# Variants of a nanobody against a bacterial hydroxymethyldihydropteridine diphosphokinase

Target sequence: MARVYVGIGSNIEPERHIRAGLATLRQRFGSLTVSTTYANPAVGFVGDDFLNLVAGFDTELPIHVVAAELRDIEAAHRQRGDGSKFTPRALDLDLLLYDELVLRADGIQVPRDEITRYAFVLRPLAEVAGNRRHPLLGITFAELWAAFDQSRELLRPVILS

Starting nanobody (VHH) sequence: EVQLVESGGGVVQPGRSLRLSCAASGFTIRDSYMSWVRQAPGKGLEWIGYIDLDGDTDYNPSLKSLVTISRDDSTNTLYLQMNSLRAEDTAIYYCAKNIGGSWGGFELWGKGTLVTVSS

Modelled complex:
């Protein structure tokens, strides 16, 4: 069994696509531990807020199979409209961690660099994996969050119903 | 210094093709999702497409048949090939470094290069 954490994001009908994405993740991988969903403003442009969260699960599947399954789920969430959104998918599923594996190859990057750089990744990850250690830094995600510069954070908790 | 610099813009006649370049410095573009985005005069930003870490691309469905995104890892350069240009393709074209696939937008933008499609 490997412990996996996935970053989940959307800014196109995000409540609908996140609910559908979580349902598909449960179907494919079984029981999920799911963080609070957070709204944050778009970085680097003026646009709709993003919803972001993290899901965790255990799997017997190797990392490249997990990555392929995540891409298949994303493909079902195609973008509609005039291209005013910045992705062809209404749902992103980004592999953040696979146990303590360190791998940067074949379109996979674990641990993801964004974990230590963005509150909208780290905050939800620390909620569901706080006692686990960053494979390269050796400190826990709860410790990383406690040390994170929160002075300009614009995260707002959102209840998905 | 971390930056993106677009080039290759200019005035071009309708029906012609044009290739834009985006030179990245201070980071390795293969390690990020990279996007092309454009803004026509008086309009909002329009996303063109991205290339992922594996070199796989996805595009705005309305532009998919007209554009191709590619990357040269040895020169750390992103490209946008545009074909059969029309007056409506007149815009400032930006390259941008994504945050993940699209978690929260773009963490770095180029200054843009202007393409004018005009007789």
């Amino acid at each position: 069994m490997a412990r996996v954490y996935v970053g989940i994001g959307s800014n196109i009908e995000p409540e609908r696509h996140i609910r559908a994405g979580l349902a598909t993740l449960r179907q494919r991988f079984g029981s999920l531990t799911v963080s609070t969903t957070y709204a944050n403003p778009a970085v680097g442009f003026v646009g709709d807020d993003f919803l972001n969260l993290v899901a965790g699960f255990d799997t017997e599947l190797p990392i490249h199979v997990v990555a392929a399954e995540l891409r298949d789920i994303e493909a079902a969430h195609r973008q509609r409209g005039d291209g005013s959104k910045f992705t062809p998918r209404a749902l992103d599923l980004d592999l953040l961690l696979y146990d303590e594996l360190v791998l940067r190859a074949d379109g996979i990057q674990v641990p993801r660099d964004e974990i230590t750089r963005y509150a909208f990744v780290l905050r939800p990850l620390a909620e569901v994996a706080g006692n686990r250690r960053h494979p390269l830094l050796g400190i826990t995600f709860a410790e990383l969050w406690a040390a994170f510069d929160q002075s300009r954070e614009l995260l707002r908790p959102v209840i998905l119903s | 210094e971390v930056q993106l610099v677009e080039s290759g813009g200019g005035v071009v006649q309708p029906g012609r093709s044009l290739r834009l370049s985006c030179a990245a410095s201070g980071f390795t573009i293969r390690d990020s999702y990279m996007s092309w985005v454009r803004q026509a005069p008086g309009k909002g930003l329009e996303w063109i497409g991205y290339i992922d870490l594996d070199g796989d691309t996805d595009y705005n469905p309305s532009l998919k048949s007209l554009v191709t995104i590619s990357r040269d890892d040895s020169t750390n350069t992103l490209y946008l090939q545009m074909n059969s240009l029309r007056a409506e393709d007149t815009a400032i074209y930006y390259c941008a470094k994504n945050i993940g696939g699209s978690w929260g937008g773009f963490e770095l933008w180029g200054k843009g290069t202007l393409v004018t499609v005009s007789s």

The target was 2-amino-4-hydroxy-6-hydroxymethyldihydropteridine diphosphokinase, a folate biosynthesis enzyme from Gammaproteobacteria. The site combined hydrophobic residues (Val43, Phe45, Phe86, Pro88, Leu96, Tyr118, Phe120 and Val121) with the acidic Asp92, Asp94 and Glu114 and several arginines. The starting binder engaged it mainly through CDR3, supported by CDR1, CDR2 and the framework. Residues are numbered sequentially along each chain, not by an antibody scheme.

All structures and effects on binding were computed rather than measured. Each round applied its edits to the running best, initially the starting design, and was judged against it.

## Round 1: Tyr50Gln + Ile99Leu

Tyr50Gln + Ile99Leu greatly underperformed the starting design in silico. Binder Tyr50 had rested on target Pro88 and hydrogen-bonded to Arg89, while binder Ile99 had packed against target Val43, Tyr118 and Phe120. The variant could not be placed reliably. Losing the aromatic ring or shifting the aliphatic branch may have been responsible, but the effects were not separated.

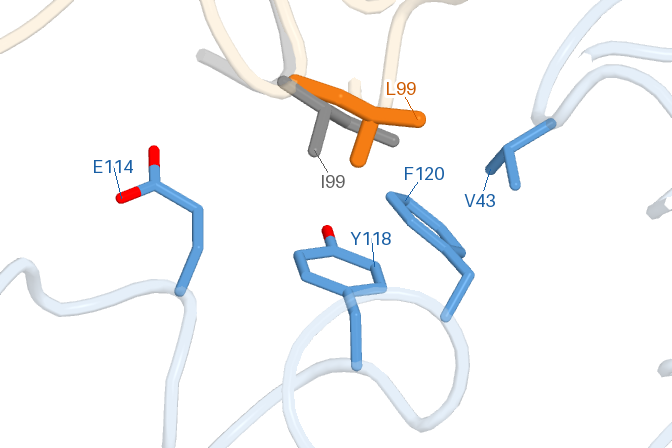
Ile99Leu laid onto the earlier design's pose, with the old side chain in gray, the new one in orange and target Val43, Glu114, Tyr118 and Phe120 in blue. The close-ups each come from a single predicted structure, whose polar contacts are dashed; the text follows the consensus of the predictions, so the two can differ.

## Round 2: Ile99Pro

By the score, Ile99Pro was far inferior to the running best, and no dependable binding mode emerged. Proline probably could not reproduce the reach of isoleucine toward target Val43, Tyr118 and Phe120, and its ring may also have distorted the CDR3 backbone.

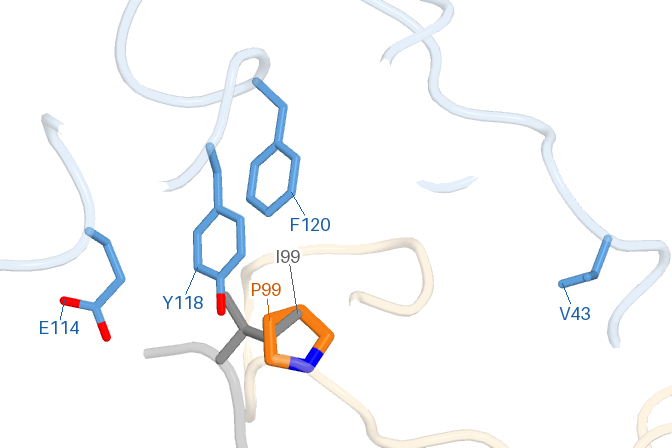
Ile99Pro with target Val43, Glu114, Tyr118 and Phe120.

## Round 3: Gly104Leu

Gly104Leu underperformed by a wide margin in silico. Binder Gly104 had formed a main-chain hydrogen bond with the backbone of target Val43. The variant's placement was uncertain, but so close an approach between backbones plausibly left little room for a bulky side chain.

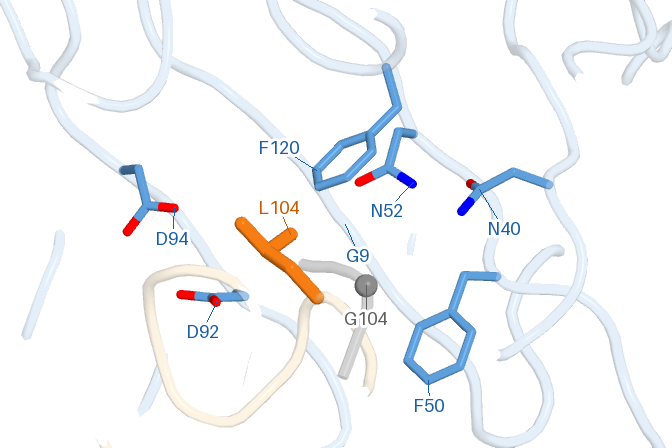
Gly104Leu with target Asn40, Phe50, Asn52 and Phe120 among the surrounding residues.

## Round 4: Gly105Met

The Gly105Met variant was far inferior by the score. Binder Gly105 had only grazed target Val43, Phe45 and Phe50. Although methionine generally suits such hydrophobic neighbors, no reliable complex was obtained, suggesting that the loop depended on the small size or backbone freedom of glycine.

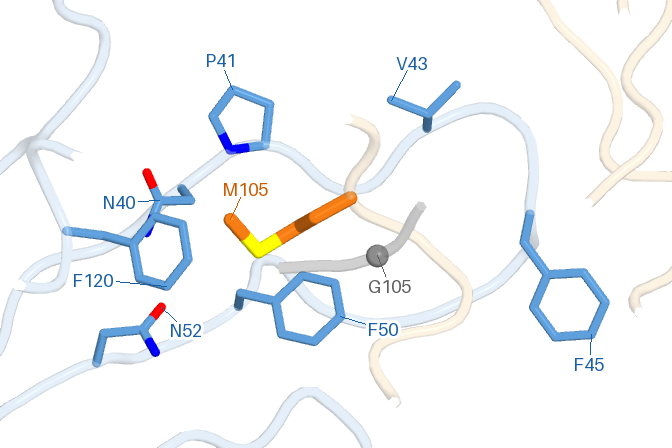
Gly105Met near target Val43, Phe45, Phe50 and Phe120.

## Round 5: Gly100Gln

In silico, Gly100Gln strongly underperformed the running best. The backbone of binder Gly100 had hydrogen-bonded to target Glu114, and the contacts of the glutamine could not be established. An added side chain may have crowded the site or disfavored the loop shape that presented this bond.

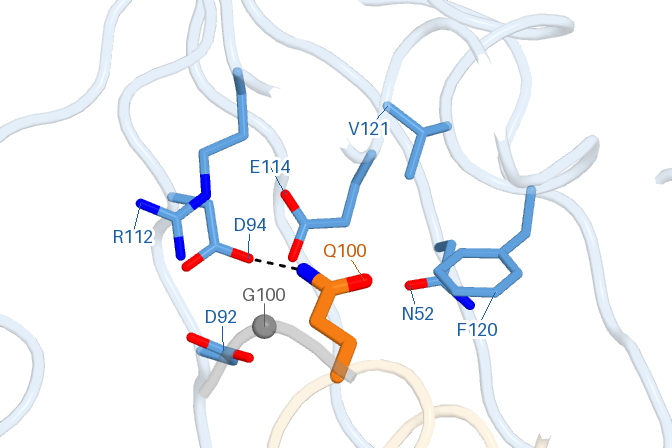
Gly100Gln with target Asp94, Arg112, Glu114 and Phe120.

## Round 6: Gly105Arg

Gly105Arg was inferior to the running best by the score. It put a long, charged side chain where glycine had lightly touched target Val43, Phe45 and Phe50, and the binding mode was left unresolved. Bulk was again a plausible cause, although the contacts did not explain why the penalty was smaller than with methionine.

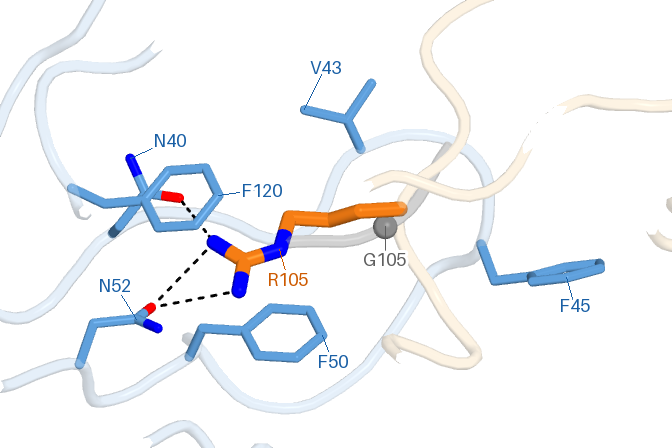
Gly105Arg near target Val43, Phe45, Phe50 and Asn52.

## Round 7: Phe106Trp

With Phe106Trp, the binder underperformed severely in silico. Binder Phe106 had packed against target Phe45 and Phe86 while its backbone bonded to that of Val43. The variant had no trustworthy pose. The larger indole may have been unable to fit against these rings without displacing the main chain.

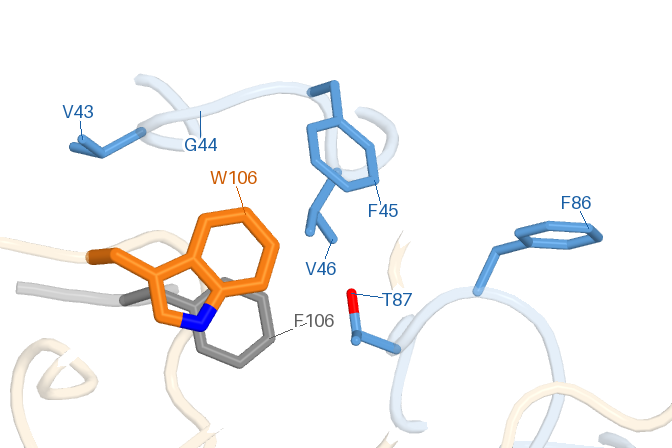
Phe106Trp with target Val43, Gly44, Phe45 and Phe86.

## Round 8: Trp103His

Trp103His proved far inferior by the score. Binder Trp103 had lain against target Asp94, Leu96, Glu114, Phe120 and Val121, hydrogen-bonding to Asp94 and, through its backbone, to Asn52. The histidine could not be positioned with confidence. Its smaller, more polar ring probably could not cover the same hydrophobic surface.

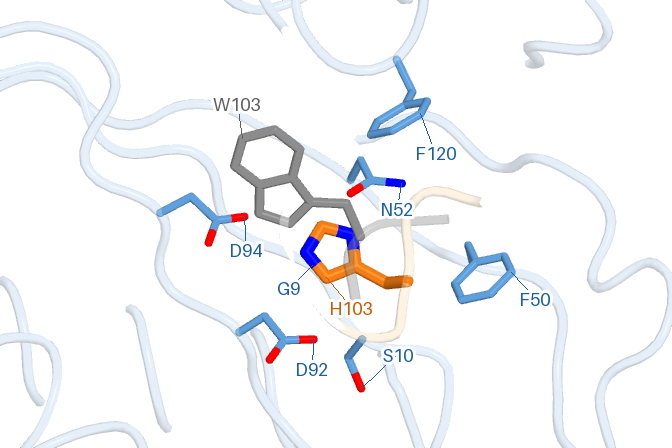
Trp103His with target Asn52, Asp92, Asp94 and Phe120.

## Round 9: Ile99Asn

Ile99Asn greatly underperformed in silico and yielded no well-defined complex. A polar amide replaced the hydrocarbon that had met target Val43, Tyr118 and Phe120. Together with the proline result, this suggested that the patch required both nonpolar character and a suitable shape.

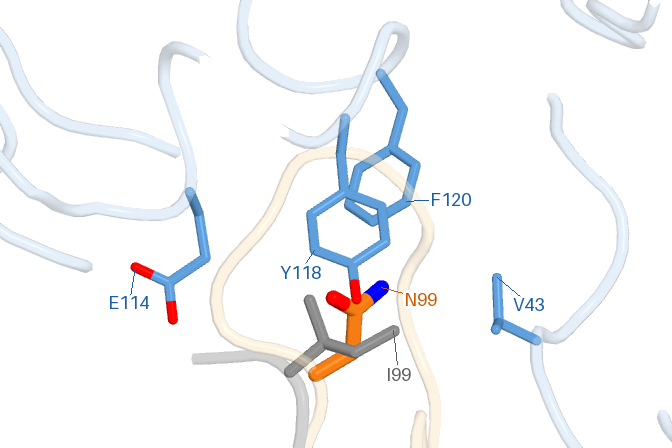
Ile99Asn laid onto the earlier design's pose, with target Val43, Glu114, Tyr118 and Phe120.

## Round 10: Glu107Leu

By the score, Glu107Leu was greatly inferior. Binder Glu107 had formed a salt bridge with target Arg117 and had both packed against and hydrogen-bonded to Tyr118. The new geometry was uncertain, but leucine could supply neither polar interaction. Removing the acid may also have left repulsion between binder Lys97 and target Arg117 uncompensated.

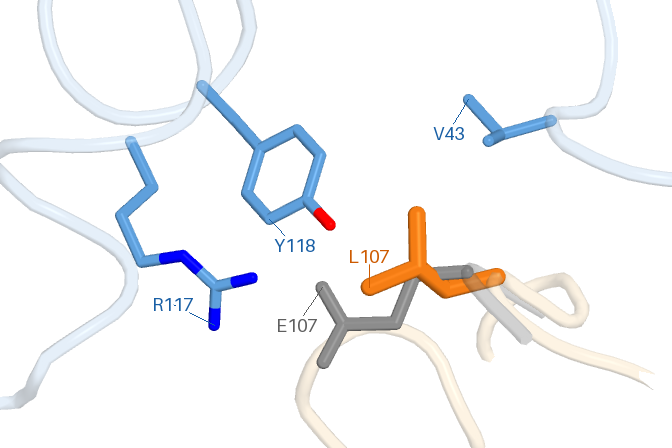
Glu107Leu laid onto the earlier design's pose, with target Val43, Arg117 and Tyr118.

## Round 11: Gly101Tyr

The Gly101Tyr variant underperformed the running best in silico. Binder Gly101 had made only glancing contact with target Asp92 and Asp94, and the tyrosine's contacts could not be assigned. A large ring may have been hard to accommodate beside these carboxylates.

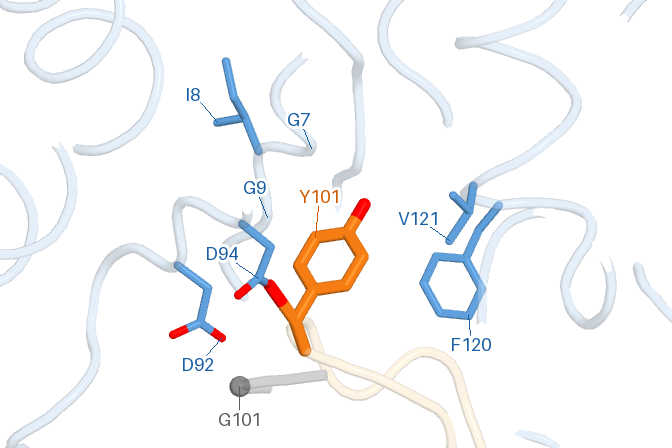
Gly101Tyr with target Gly9, Asp92, Asp94 and Phe120.

## Round 12: Asn98Leu + Phe106Ile

Asn98Leu + Phe106Ile outperformed the starting design in silico and became the running best. Binder Asn98 had lacked a persistent target contact, whereas Leu98 packed against target Pro88. Binder Ile106 kept the backbone bond to target Val43 and the packing on Phe45, but no longer reached Phe86. Packing of binder Ser102 on target Thr87 and of binder Trp109 on target Gly44 was also lost. The new nonpolar contact may have outweighed these losses, or the smaller residue at 106 may have fitted better; neither edit was tested alone.

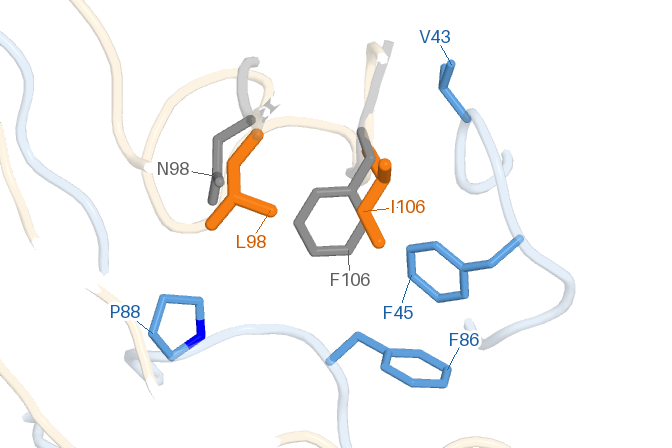
Asn98Leu + Phe106Ile with target Val43, Phe45, Phe86 and Pro88.

## Round 13: Gly105Leu

Against the new running best, Gly105Leu was far inferior by the score. The glycine had still only brushed target Val43, Phe45 and Phe50, and its replacement again left the pose undetermined. As with methionine and arginine, sparse contact apparently did not mean that there was space to fill.

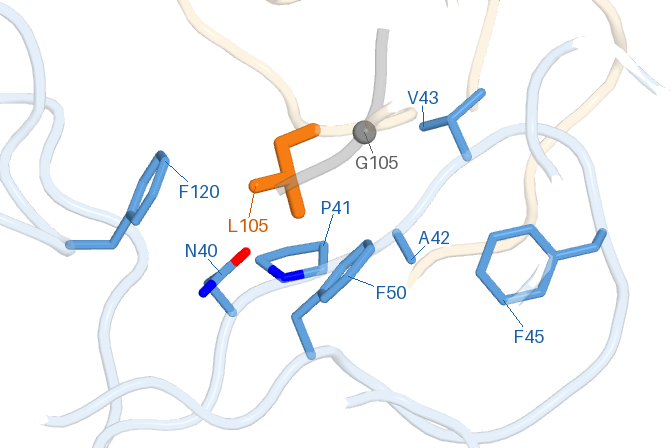
Gly105Leu near target Pro41, Val43, Phe45 and Phe50.

## Round 14: Asp54Gly

Asp54Gly outperformed the running best by a wide margin in silico and was carried forward. Binder Asp54, in CDR2, had formed a salt bridge with target Arg71, whereas Gly54 merely skimmed target Gly107. Elsewhere, binder Trp103 gained packing on target Arg112, while binder Leu45 and Ser102 lost their packing on target Phe86 and Asp92, respectively. The contacts did not readily explain so large a gain. Glycine may have relaxed CDR2 and let the binder settle differently.

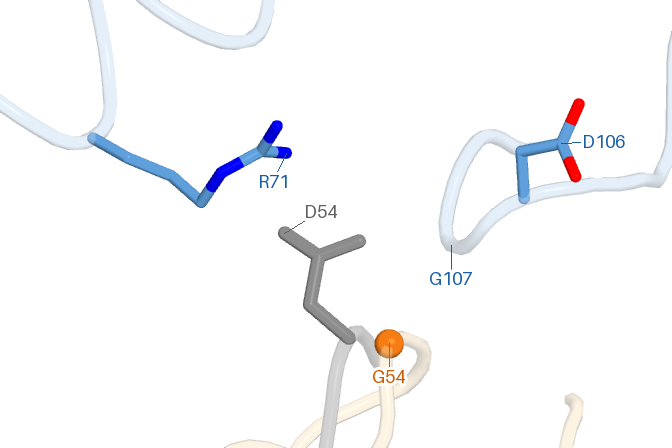
Asp54Gly with target Arg71, Asp106 and Gly107.

## Round 15: Gly104Ile

Adding Gly104Ile made the design far inferior by the score. Binder Ile104 retained the backbone bond to target Val43 and added packing on Asn40, Phe50 and Phe120, and binder Gly100 regained its bond to target Glu114. However, binder Tyr33 lost its hydrogen bond and packing with target Asp94, and binder Ser102 lost its backbone bond to target Ser10. The added bulk seemed to gain local contacts by shifting polar anchors elsewhere.

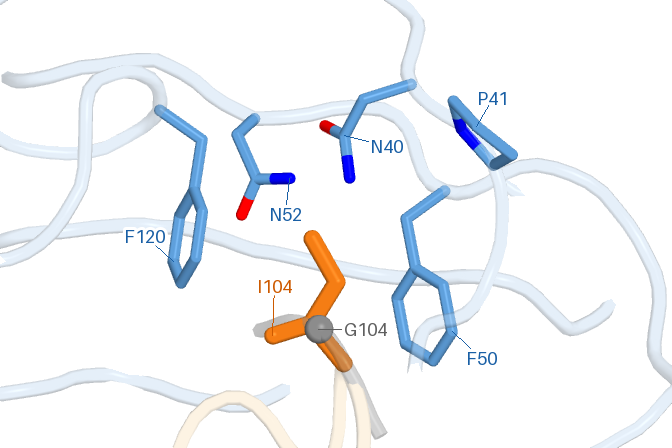
Gly104Ile with target Asn40, Phe50, Asn52 and Phe120.

## Round 16: Leu53Tyr

In silico, Leu53Tyr heavily underperformed the running best. Binder Leu53, in CDR2, had rested on target Gly107, and the tyrosine extended this contact to Ile108 and Arg112. Binder Trp103 simultaneously lost its packing on target Arg112, suggesting that the larger ring competed with CDR3 for that residue.

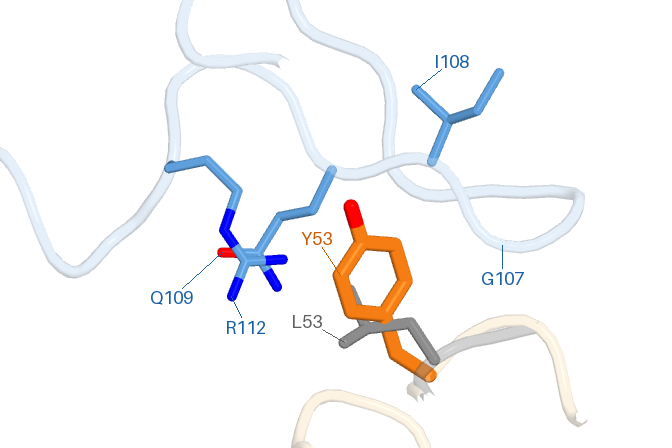
Leu53Tyr with target Gly107, Ile108, Gln109 and Arg112.

## Round 17: Asp58Ser + Gly105Glu

Asp58Ser + Gly105Glu was far inferior by the score and gave no credible pose. In the running best, binder Asp58 had packed and formed a salt bridge with target Arg78, a charge pairing unavailable to serine. Glutamate brought bulk and charge to binder position 105, beside target Val43, Phe45 and Phe50. Earlier results suggested that this edit could have sufficed, so the cost of Asp58Ser remained unknown.

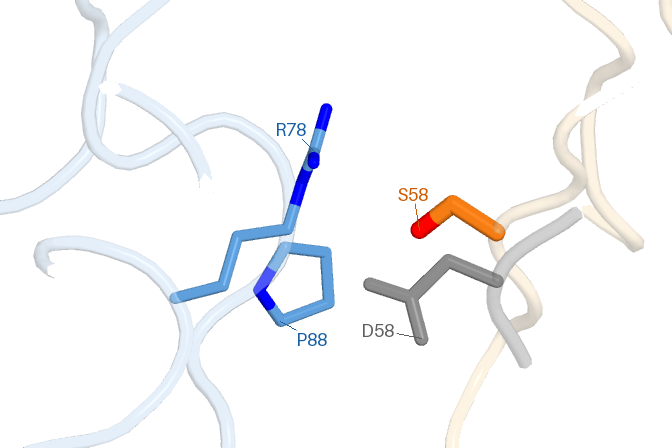
Asp58Ser with target Arg78 and Pro88.

## Round 18: Ile99Tyr + Gly104Met

The Ile99Tyr + Gly104Met variant greatly underperformed in silico, and its orientation on the target was unresolved. Binder Ile99 had contacted target Val43, Tyr118 and Phe120, and binder Gly104 had bonded to the target backbone at Val43. Enlarging both residues probably overcrowded this region, although their contributions could not be separated.

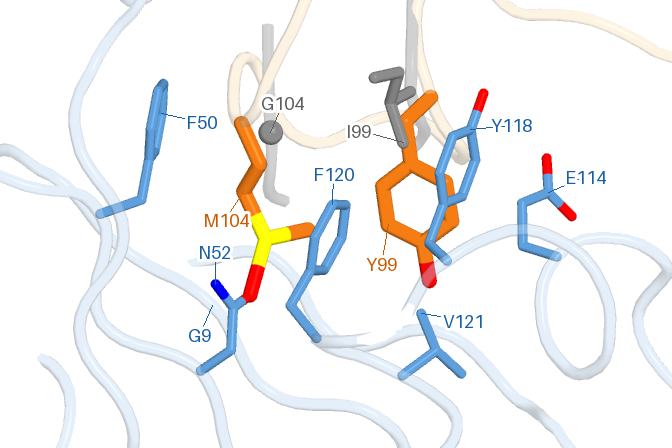
Ile99Tyr + Gly104Met with target Phe50, Asn52, Tyr118 and Phe120.

## Overall best: Asp54Gly + Asn98Leu + Phe106Ile

The overall best design carried Asp54Gly + Asn98Leu + Phe106Ile and was far superior to the start by the score. Its interface was predicted with moderate confidence.

Final sequence: EVQLVESGGGVVQPGRSLRLSCAASGFTIRDSYMSWVRQAPGKGLEWIGYIDLGGDTDYNPSLKSLVTISRDDSTNTLYLQMNSLRAEDTAIYYCAKLIGGSWGGIELWGKGTLVTVSS

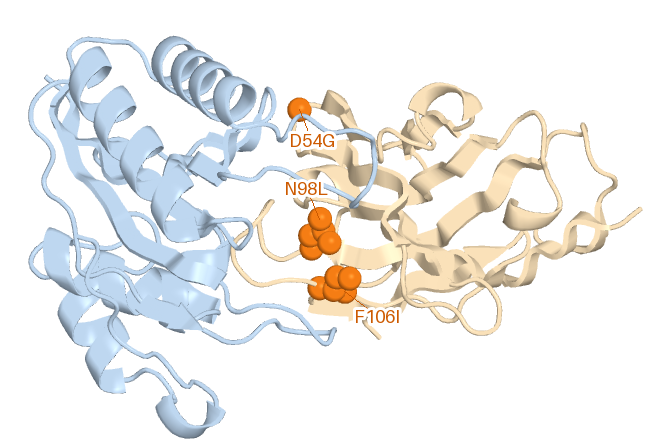
The whole final complex, with the target in pale blue, the binder in pale orange and the side chains that differ from the start as orange spheres.

## What the predictions favored

The predictions favored an interface carried by CDR3. Binder position 103 preferred tryptophan to histidine against target Leu96, Phe120 and Val121, and position 99 preferred the branched, nonpolar isoleucine against target Val43, Tyr118 and Phe120. An acid at binder position 107 suited target Arg117 and Tyr118. Leucine at 98 and isoleucine at 106 were favored as a pair, although the contact of Leu98 with target Pro88 did not feature in the final interface. Main-chain hydrogen bonds tied binder Gly104 and Ile106 to target Val43, and binder Gly101 and Ser102 to target Asp92.

In CDR2, the predictions favored glycine at 54, even at the cost of a salt bridge, and leucine over tyrosine at 53. Binder Asp31, Tyr33, Tyr50 and Asp58 made supporting polar contacts with target Arg104, Asp94, Arg89 and Arg78, respectively, though none was tested in isolation.

Predicted binding suffered when binder Ile99 became polar or proline, when Phe106 was enlarged, and when Glu107 became nonpolar. The most consistent change to avoid was added bulk at binder glycines 100, 101, 104 and 105, where every variant tried underperformed in silico, even one that made new contacts.